# Changing a minibinder against a Flavobacterium XRE family regulator

The target was an XRE family transcriptional regulator from Flavobacterium.

Target sequence: MMSEEFLKKLGHNISVRAKAKFKTNLEFADACDIDETSIRRILKGKQNFSINIFLKICNALDIKMSELLSELNM

Starting binder: MSEEQKEFLEEFRKDLEESLANADDLKEVIETFAQMFPHQPPFGDEKFLKALAREALKIVKEIREKHKDPENKEAFEKFEAALEEAEQ

Computed backbone of the complex, before any changes:
């Protein structure tokens, strides 16, 4: 899907926001309706993911996809 | 077209359709797809994506017919234009 560097930056930004709102990766994964293993890999930039999954993550974080992407200098 | 390319197009269509069905802001979804298409699997392979841009454009135009709200028109036109340029 994305370059390794892009995926790491995106995963880091998601992680920062997820830690501000949720106590655990499991709680975050439940809020996204995504399995915890996939969430852990996404946060580490180790997993290619669909835009629908990205949308689910952003909805759980109460943020627009465009806002998160703007932070990556895209 | 290779089996890998066919699988990519099937997943692209499904991803776009599901994202539009699940979104509150369809314009944002369309713009995000346009922005991220060059980075799609396999991991930004320009030759792979270029070969698929014509087929992806057909998919986008087909899906656009299901979403004729005027507020989404510009976003679809920009996505289509990006795919047309990628085809070159």
């Amino acid at each position: 899907m994305m370059s390794e560097e892009f995926l790491k930056k995106l995963g880091h930004n998601i992680s920062v926001r997820a830690k501000a709102k949720f106590k655990t990766n499991l709680e975050f994964a439940d809020a996204c309706d995504i399995d915890e293993t996939s969430i852990r890999r996404i946060l580490k930039g180790k997993q290619n993911f669909s835009i629908n999954i990205f949308l689910k993550i952003c909805n759980a974080l109460d943020i627009k996809m465009s806002e998160l992407l703007s932070e990556l200098n895209m | 077209m290779s089996e890998e390319q066919k699988e990519f197009l099937e997943e692209f269509r499904k991803d776009l359709e599901e994202s539009l069905a699940n979104a509150d802001d369809l314009k944002e979804v369309i713009e995000t797809f346009a922005q991220m298409f060059p980075h799609q699997p396999p991991f930004g392979d320009e030759k792979f994506l270029k070969a698929l841009a014509r087929e992806a454009l057909k998919i986008v135009k087909e899906i656009r017919e299901k979403h004729k709200d005027p507020e989404n028109k510009e976003a679809f036109e920009k996505f289509e234009a990006a795919l047309e340029e990628a085809e070159q």

All structures and outcomes were computed rather than measured, with each change judged by how a predictive model rated the interface.

## Trial 1: Phe8Tyr

Phe8, in the binder's first helix, had no stable contact with the target. With tyrosine there, predicted engagement persisted essentially unchanged, and the starting binder remained the working design. Tyr8 also made no lasting contact, so its added hydroxyl apparently found no partner.

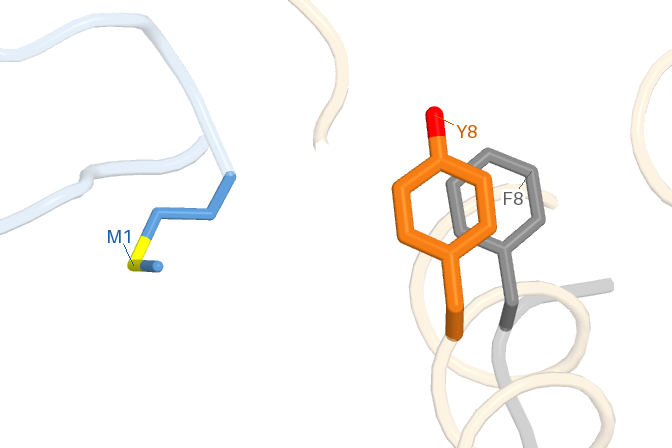
Phe8Tyr near target Met1, with the old side chain gray, the new one orange and target residues blue. Dashes in these pictures mark polar contacts in a single prediction; the text goes by what most predictions agree on, which may be fewer bonds.

## Trial 2: Phe33Tyr

Phe33, in the binder's second helix, rested against target Ile51. Tyrosine was predicted to weaken the interaction and was discarded. The variant could not be placed reliably, but a hydroxyl extending the ring may have been hard to accommodate beside Ile51.

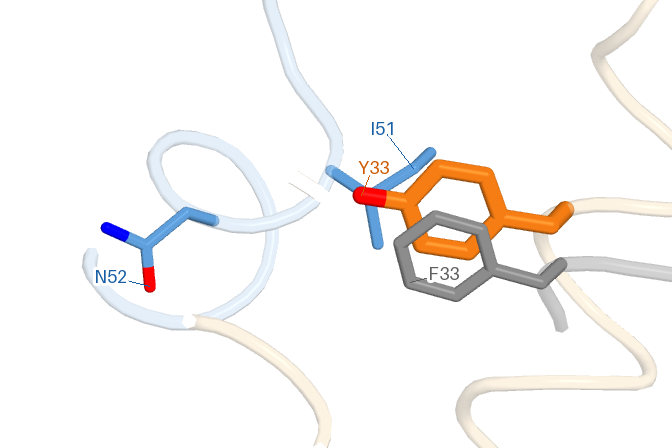
Phe33Tyr with target Ile51 and Asn52.

## Trial 3: Gly44Leu

Gly44 lay in a binder loop without persistent target contacts. The leucine variant was expected to bind as avidly as the working design and was not adopted. Leu44 likewise stayed clear of the target, presumably leaving its hydrophobic bulk unused.

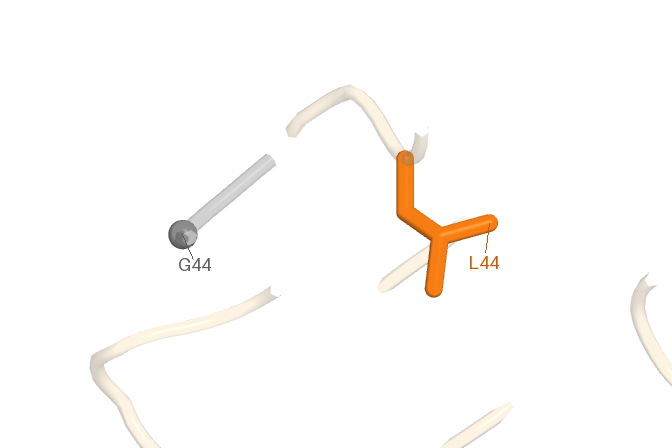
Gly44Leu, with the old binder overlaid on the new pose and no target residue close enough to draw.

## Trial 4: Glu28Asp

Glu28, in the binder's second helix, lay against target Lys64 and Met65 and hydrogen-bonded to the backbone of Met65 and Ser66. On evaluation, the aspartate variant was predicted to bind more strongly, and it became the working design.

Asp28 gave up the packing on Met65 but kept the other contacts and added a hydrogen bond to the Ser66 side chain. Binder Asp25 formed a salt bridge with target Lys64, while binder Val29 and Thr32 met target Met65 and Leu69, respectively. Met65 and Ser66 begin a helix, where exposed backbone NH groups suit a carboxylate. The shorter side chain probably satisfied them while drawing its neighbors closer.

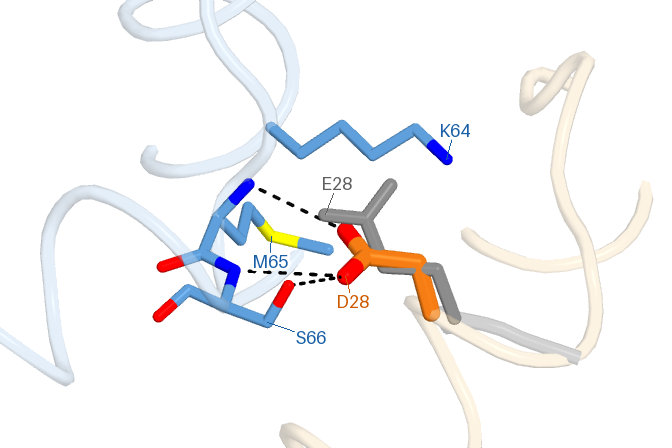
Glu28Asp with target Lys64, Met65 and Ser66.

## Trial 5: Asp15Asn

Asp15, in the binder's first helix, nestled against target Ser50 and Ile51 and hydrogen-bonded to the backbone of Ile51 and Asn52. The asparagine complex was predicted to be far less tight, and the change was rejected.

Asn15 only grazed Asn52. Binder Ser19 lost its bond to the Asn52 backbone, and binder Val29 and Gln35 left target Met65 and Leu69. Ile51 and Asn52 also begin a helix, and a neutral amide, though similar in size, probably capped it less well than a carboxylate.

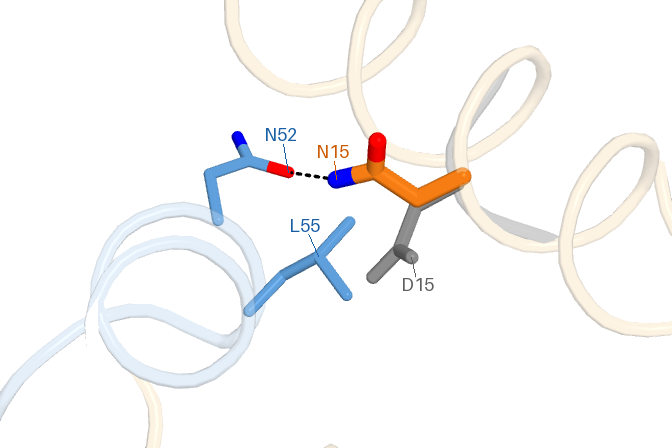
Asp15Asn with target Asn52 and Leu55, the old binder overlaid on the new pose.

## Trial 6: Asp15Thr

Threonine next replaced the same backbone-binding aspartate. Predicted engagement waned sharply, so Asp15 stayed. No dependable pose emerged, but a short, branched, uncharged side chain seemed a poor substitute for the carboxylate.

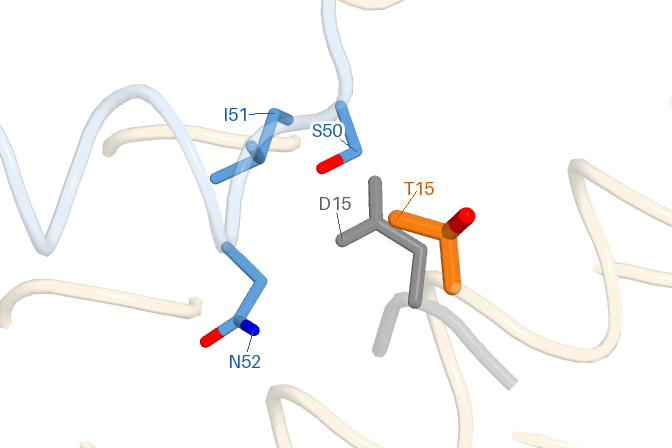
Asp15Thr overlaid on the earlier design's pose, with target Ser50, Ile51 and Asn52.

## Trial 7: Ala23Val

Ala23, in the loop between the binder's first and second helices, brushed target Leu55. Valine greatly weakened the modelled interaction and was dropped. With the pose uncertain, contacts offered no explanation, although branching may have crowded the site or strained the loop.

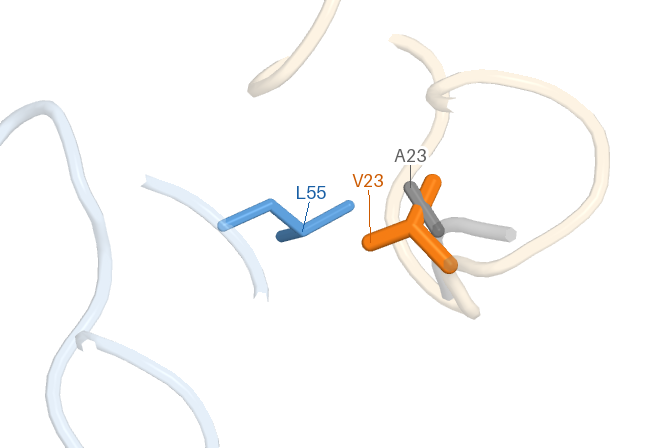
Ala23Val with target Leu55.

## Trial 8: Asp25Tyr

Asp25, in the same binder loop, formed the salt bridge with target Lys64. The tyrosine variant was expected to bind far less avidly than the working design and was set aside. Its placement was unresolved, but trading the negative charge for a bulky ring plausibly cost the pairing with lysine.

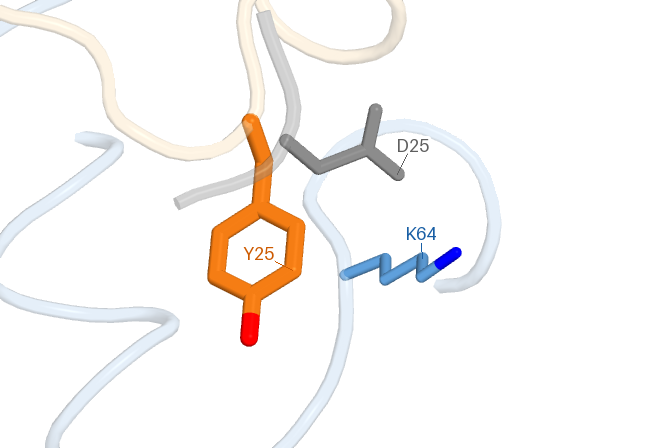
Asp25Tyr overlaid on the earlier design's pose, with target Lys64.

## Trial 9: Phe33His + Gln35Met + Pro42Glu

In the binder's second helix, Phe33 touched target Ile51 and Gln35 touched target Leu69, while Pro42, in the following loop, had no regular partner. This combination was predicted to bind more strongly, and all three changes entered the working design.

His33 still lay against Ile51, Met35 spanned target Ser66 and Leu69, and Glu42 skimmed target Asn48. Binder Ser19 lost its bond to the target Asn52 backbone. Methionine may have suited the leucine surface, and histidine, being smaller than tyrosine, may have fitted beside Ile51 despite its polarity. No change could be credited individually.

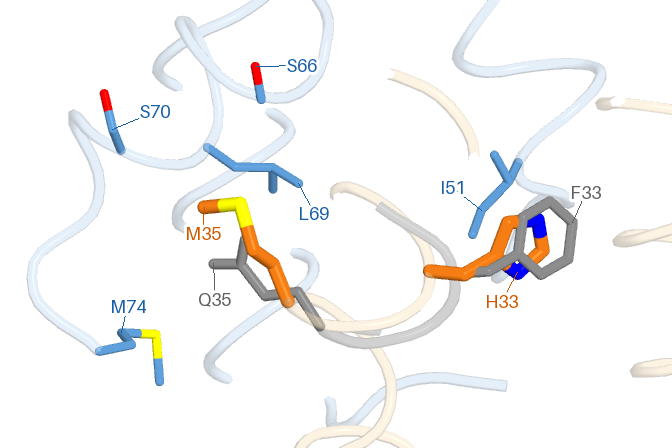
Phe33His and Gln35Met with target Ile51, Ser66, Leu69, Ser70 and Met74.

## Trial 10: Asp28Lys

Binder Asp28 lay against target Lys64 and hydrogen-bonded to Met65 and Ser66. The lysine complex was computed to be much less tight, and aspartate was retained. No trustworthy pose was found. Lysine cannot accept hydrogen bonds from backbone NH groups, and Lys64 probably repelled its positive charge.

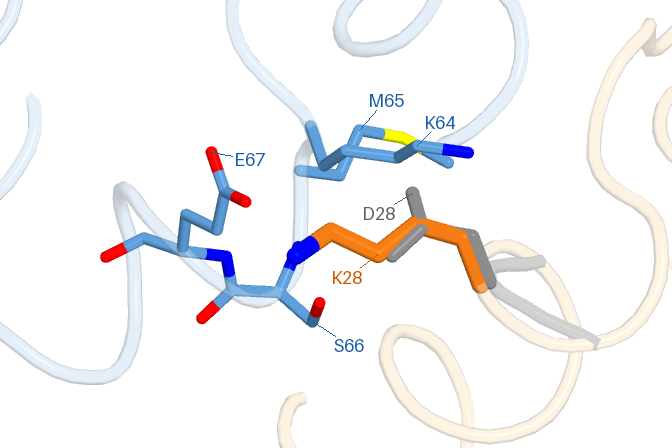
Asp28Lys overlaid on the earlier design's pose, with target Lys64, Met65, Ser66 and Glu67.

## Trial 11: His39Met

His39, late in the binder's second helix, leaned on target Phe6 and Met74. With methionine, predicted engagement held about level, and histidine stayed.

Met39 covered the same residues. Binder Met35 gained contact with Met74, but binder Ala23 left target Leu55, and binder Thr32 and Met36 left target Leu69. Either sizable side chain apparently served at this patch, with gains and losses perhaps cancelling.

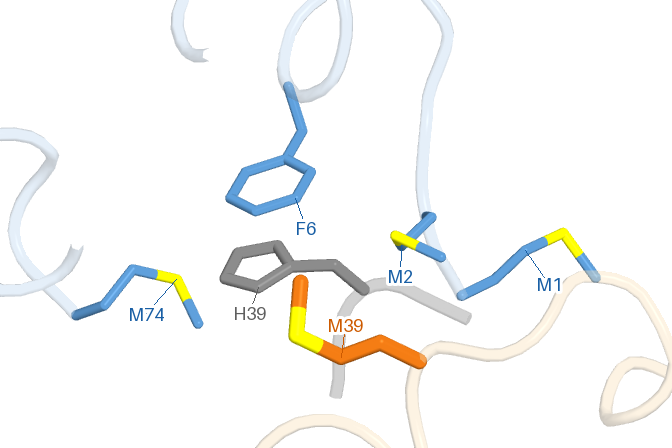
His39Met with target Met1, Met2, Phe6 and Met74.

## Trial 12: Asp25Asn + Val29Ile + His39Ala

Binder Asp25 paired with target Lys64, Val29 in the second helix lightly touched target Met65, and His39 covered target Phe6 and Met74. Together the changes severely weakened the predicted interaction, and none was kept. The variant had no reliable pose. Lost charge at position 25, added bulk at 29 and reduced coverage at 39 were all possible causes.

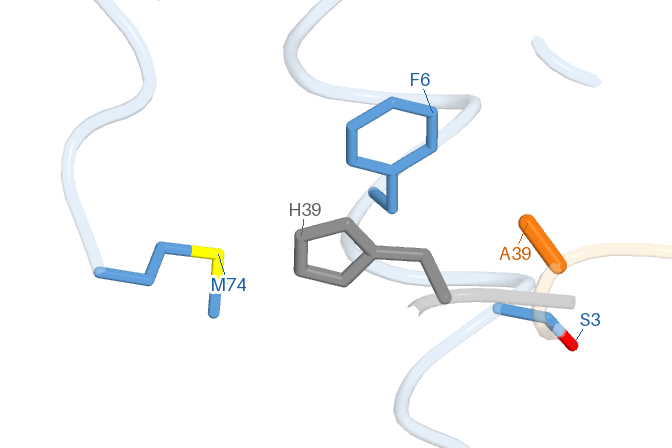
His39Ala with target Ser3, Phe6 and Met74.

## Trial 13: Ser19Thr

Ser19, in the binder's first helix, by now made only glancing contact with target Ile51, Asn52 and Leu55. The threonine variant was expected to bind more avidly and became the working design.

Thr19 settled against Ile51 and Asn52, and binder Pro41 gained contact with target Met1. The extra methyl group probably filled a small gap while preserving a hydroxyl beside the polar asparagine.

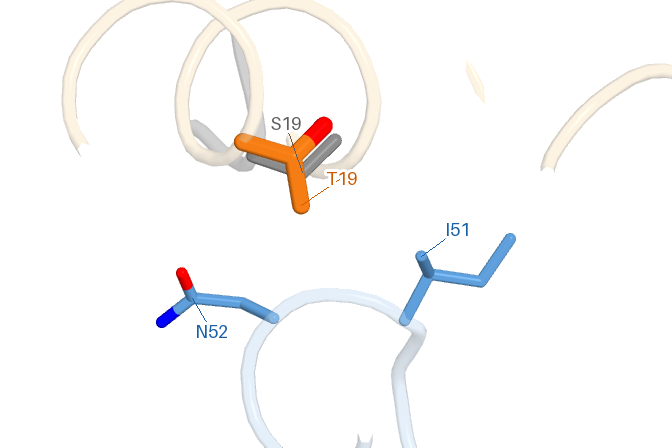
Ser19Thr with target Ile51 and Asn52.

## Trial 14: Glu18Pro + Thr32Ile + His33Arg

Glu18, in the binder's first helix, grazed target Asn52. Binder Thr32 sat among target Ile51, Phe54, Met65 and Leu69, and binder His33 adjoined Ile51. The variant was predicted to bind far more weakly and was rejected.

No credible pose resulted, and the causes could not be separated. Proline may have disrupted the helix, isoleucine overfilled a snug site, or arginine placed charge against a nonpolar surface.

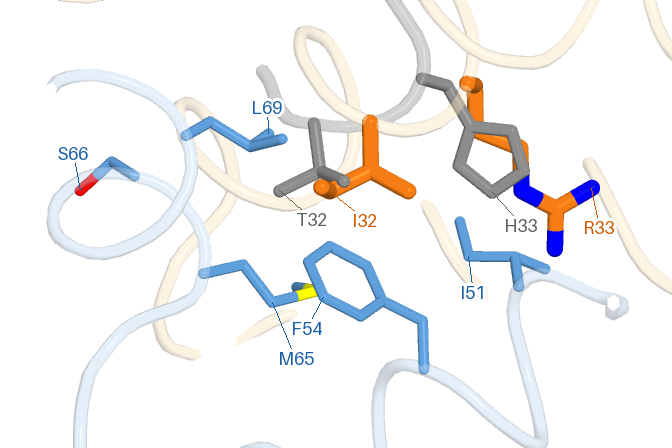
Thr32Ile and His33Arg with target Ile51, Phe54, Met65, Ser66 and Leu69.

## Trial 15: Pro41Thr

Pro41, at the end of the binder's second helix, touched target Met1. The threonine complex was predicted to be tighter, and the change was carried forward.

Thr41 had no lasting target contact. However, binder Gln40 now met target Met2, and binder Glu42 hydrogen-bonded to the backbone and side chain of target Ser3. Binder Thr32 lost target Ile51 and Leu69, and binder Met36 lost target Phe54. The benefit was probably indirect: removing proline's constraint may have let its neighbors reach the target's N-terminus.

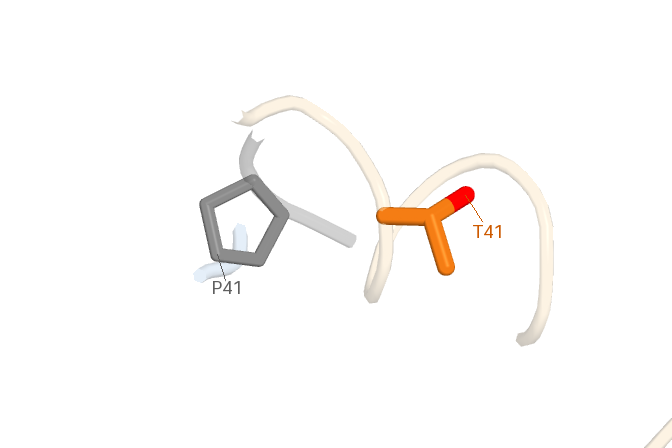
Pro41Thr, with the old binder overlaid on the new pose and no target residue close enough to draw.

## Trial 16: Phe8Asp + Asp15Glu + Glu31Asn

Binder Phe8 now touched target Met1, Asp15 bonded to the backbone of target Ile51 and Asn52, and Glu31, in the second helix, lay against target Ser66. Predicted engagement fell steeply, and the working design stood.

Asp8 and Asn31 only brushed their former partners. Glu15 kept its packing and its bond to Ile51 but lost the bond to Asn52. Binder Thr19 and Asn22 also lost their contacts with Asn52, and Ala23 left target Leu55, although binder Asp28 and Thr32 gained packing. Glutamate may have been too long, but the accompanying changes prevented firm attribution.

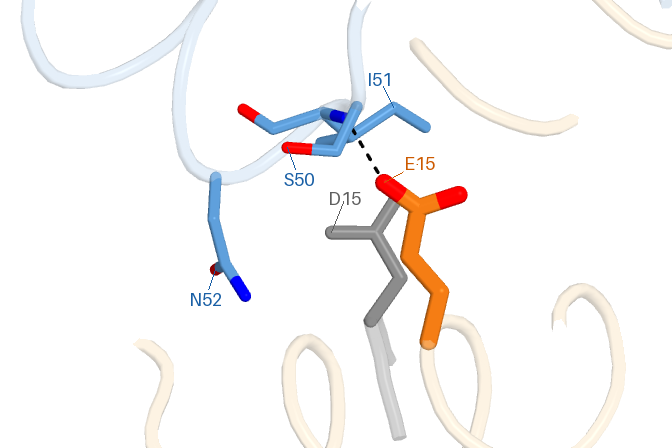
Asp15Glu with target Ser50, Ile51 and Asn52.

## Trial 17: Asp15Leu

Leucine replaced binder Asp15, the backbone partner of target Ile51 and Asn52. It was predicted to weaken the interaction greatly and was not kept.

Leu15 scarcely reached either residue, and binder Thr19, Asn22 and Ala23 lost the same contacts as in the previous trial. Binder Asp28 again gained target Met65, and Thr32 regained target Ile51 and Leu69. This packing apparently could not compensate for a side chain unable to form hydrogen bonds.

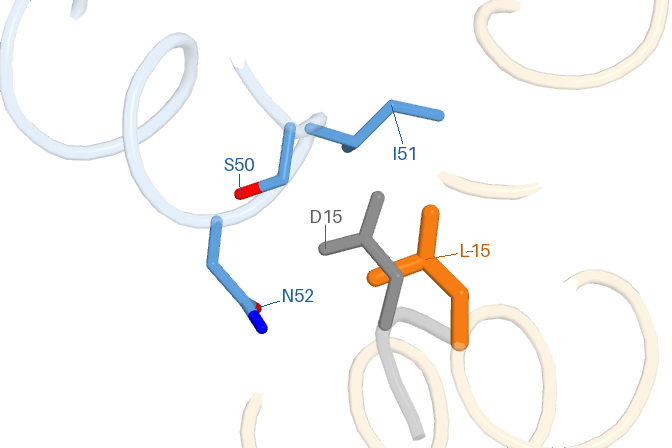
Asp15Leu with target Ser50, Ile51 and Asn52.

## The final design

The best design carried Ser19Thr + Glu28Asp + Phe33His + Gln35Met + Pro41Thr + Pro42Glu. It was predicted to bind far better than the starting binder, and its interface was modelled with confidence.

Final binder: MSEEQKEFLEEFRKDLEETLANADDLKDVIETHAMMFPHQTEFGDEKFLKALAREALKIVKEIREKHKDPENKEAFEKFEAALEEAEQ

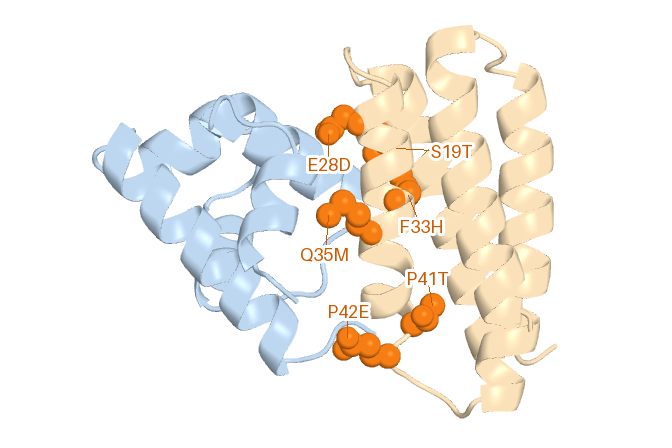
The final complex, with the target pale blue, the binder pale orange and the changed side chains as orange spheres.

## What the target wants from a binder

The predictions favored short carboxylates at the starts of target helices: binder Asp15 at Ile51 and Asn52, and binder Asp28 at Met65 and Ser66. Binder Asp25 complemented target Lys64, while small residues suited position 19, where threonine met target Ile51 and Asn52, and position 23, where alanine met target Leu55.

The favored design covered the target's hydrophobic surface with its second helix: Thr32 on Phe54 and Met65, His33 on Ile51, Met35 on Leu69, and Met36 on Met2, Phe6, Ile51 and Leu69. Histidine or methionine served at binder position 39, against target Phe6 and Met74. Threonine was preferred to proline at 41, possibly because it let binder Glu42 reach target Ser3.

The predictions argued against neutral residues at binder position 15, positive charge at 28, valine at 23, and tyrosine at 25 or 33. Enlarging side chains that lacked a target partner, at 8 or 44, brought no predicted gain.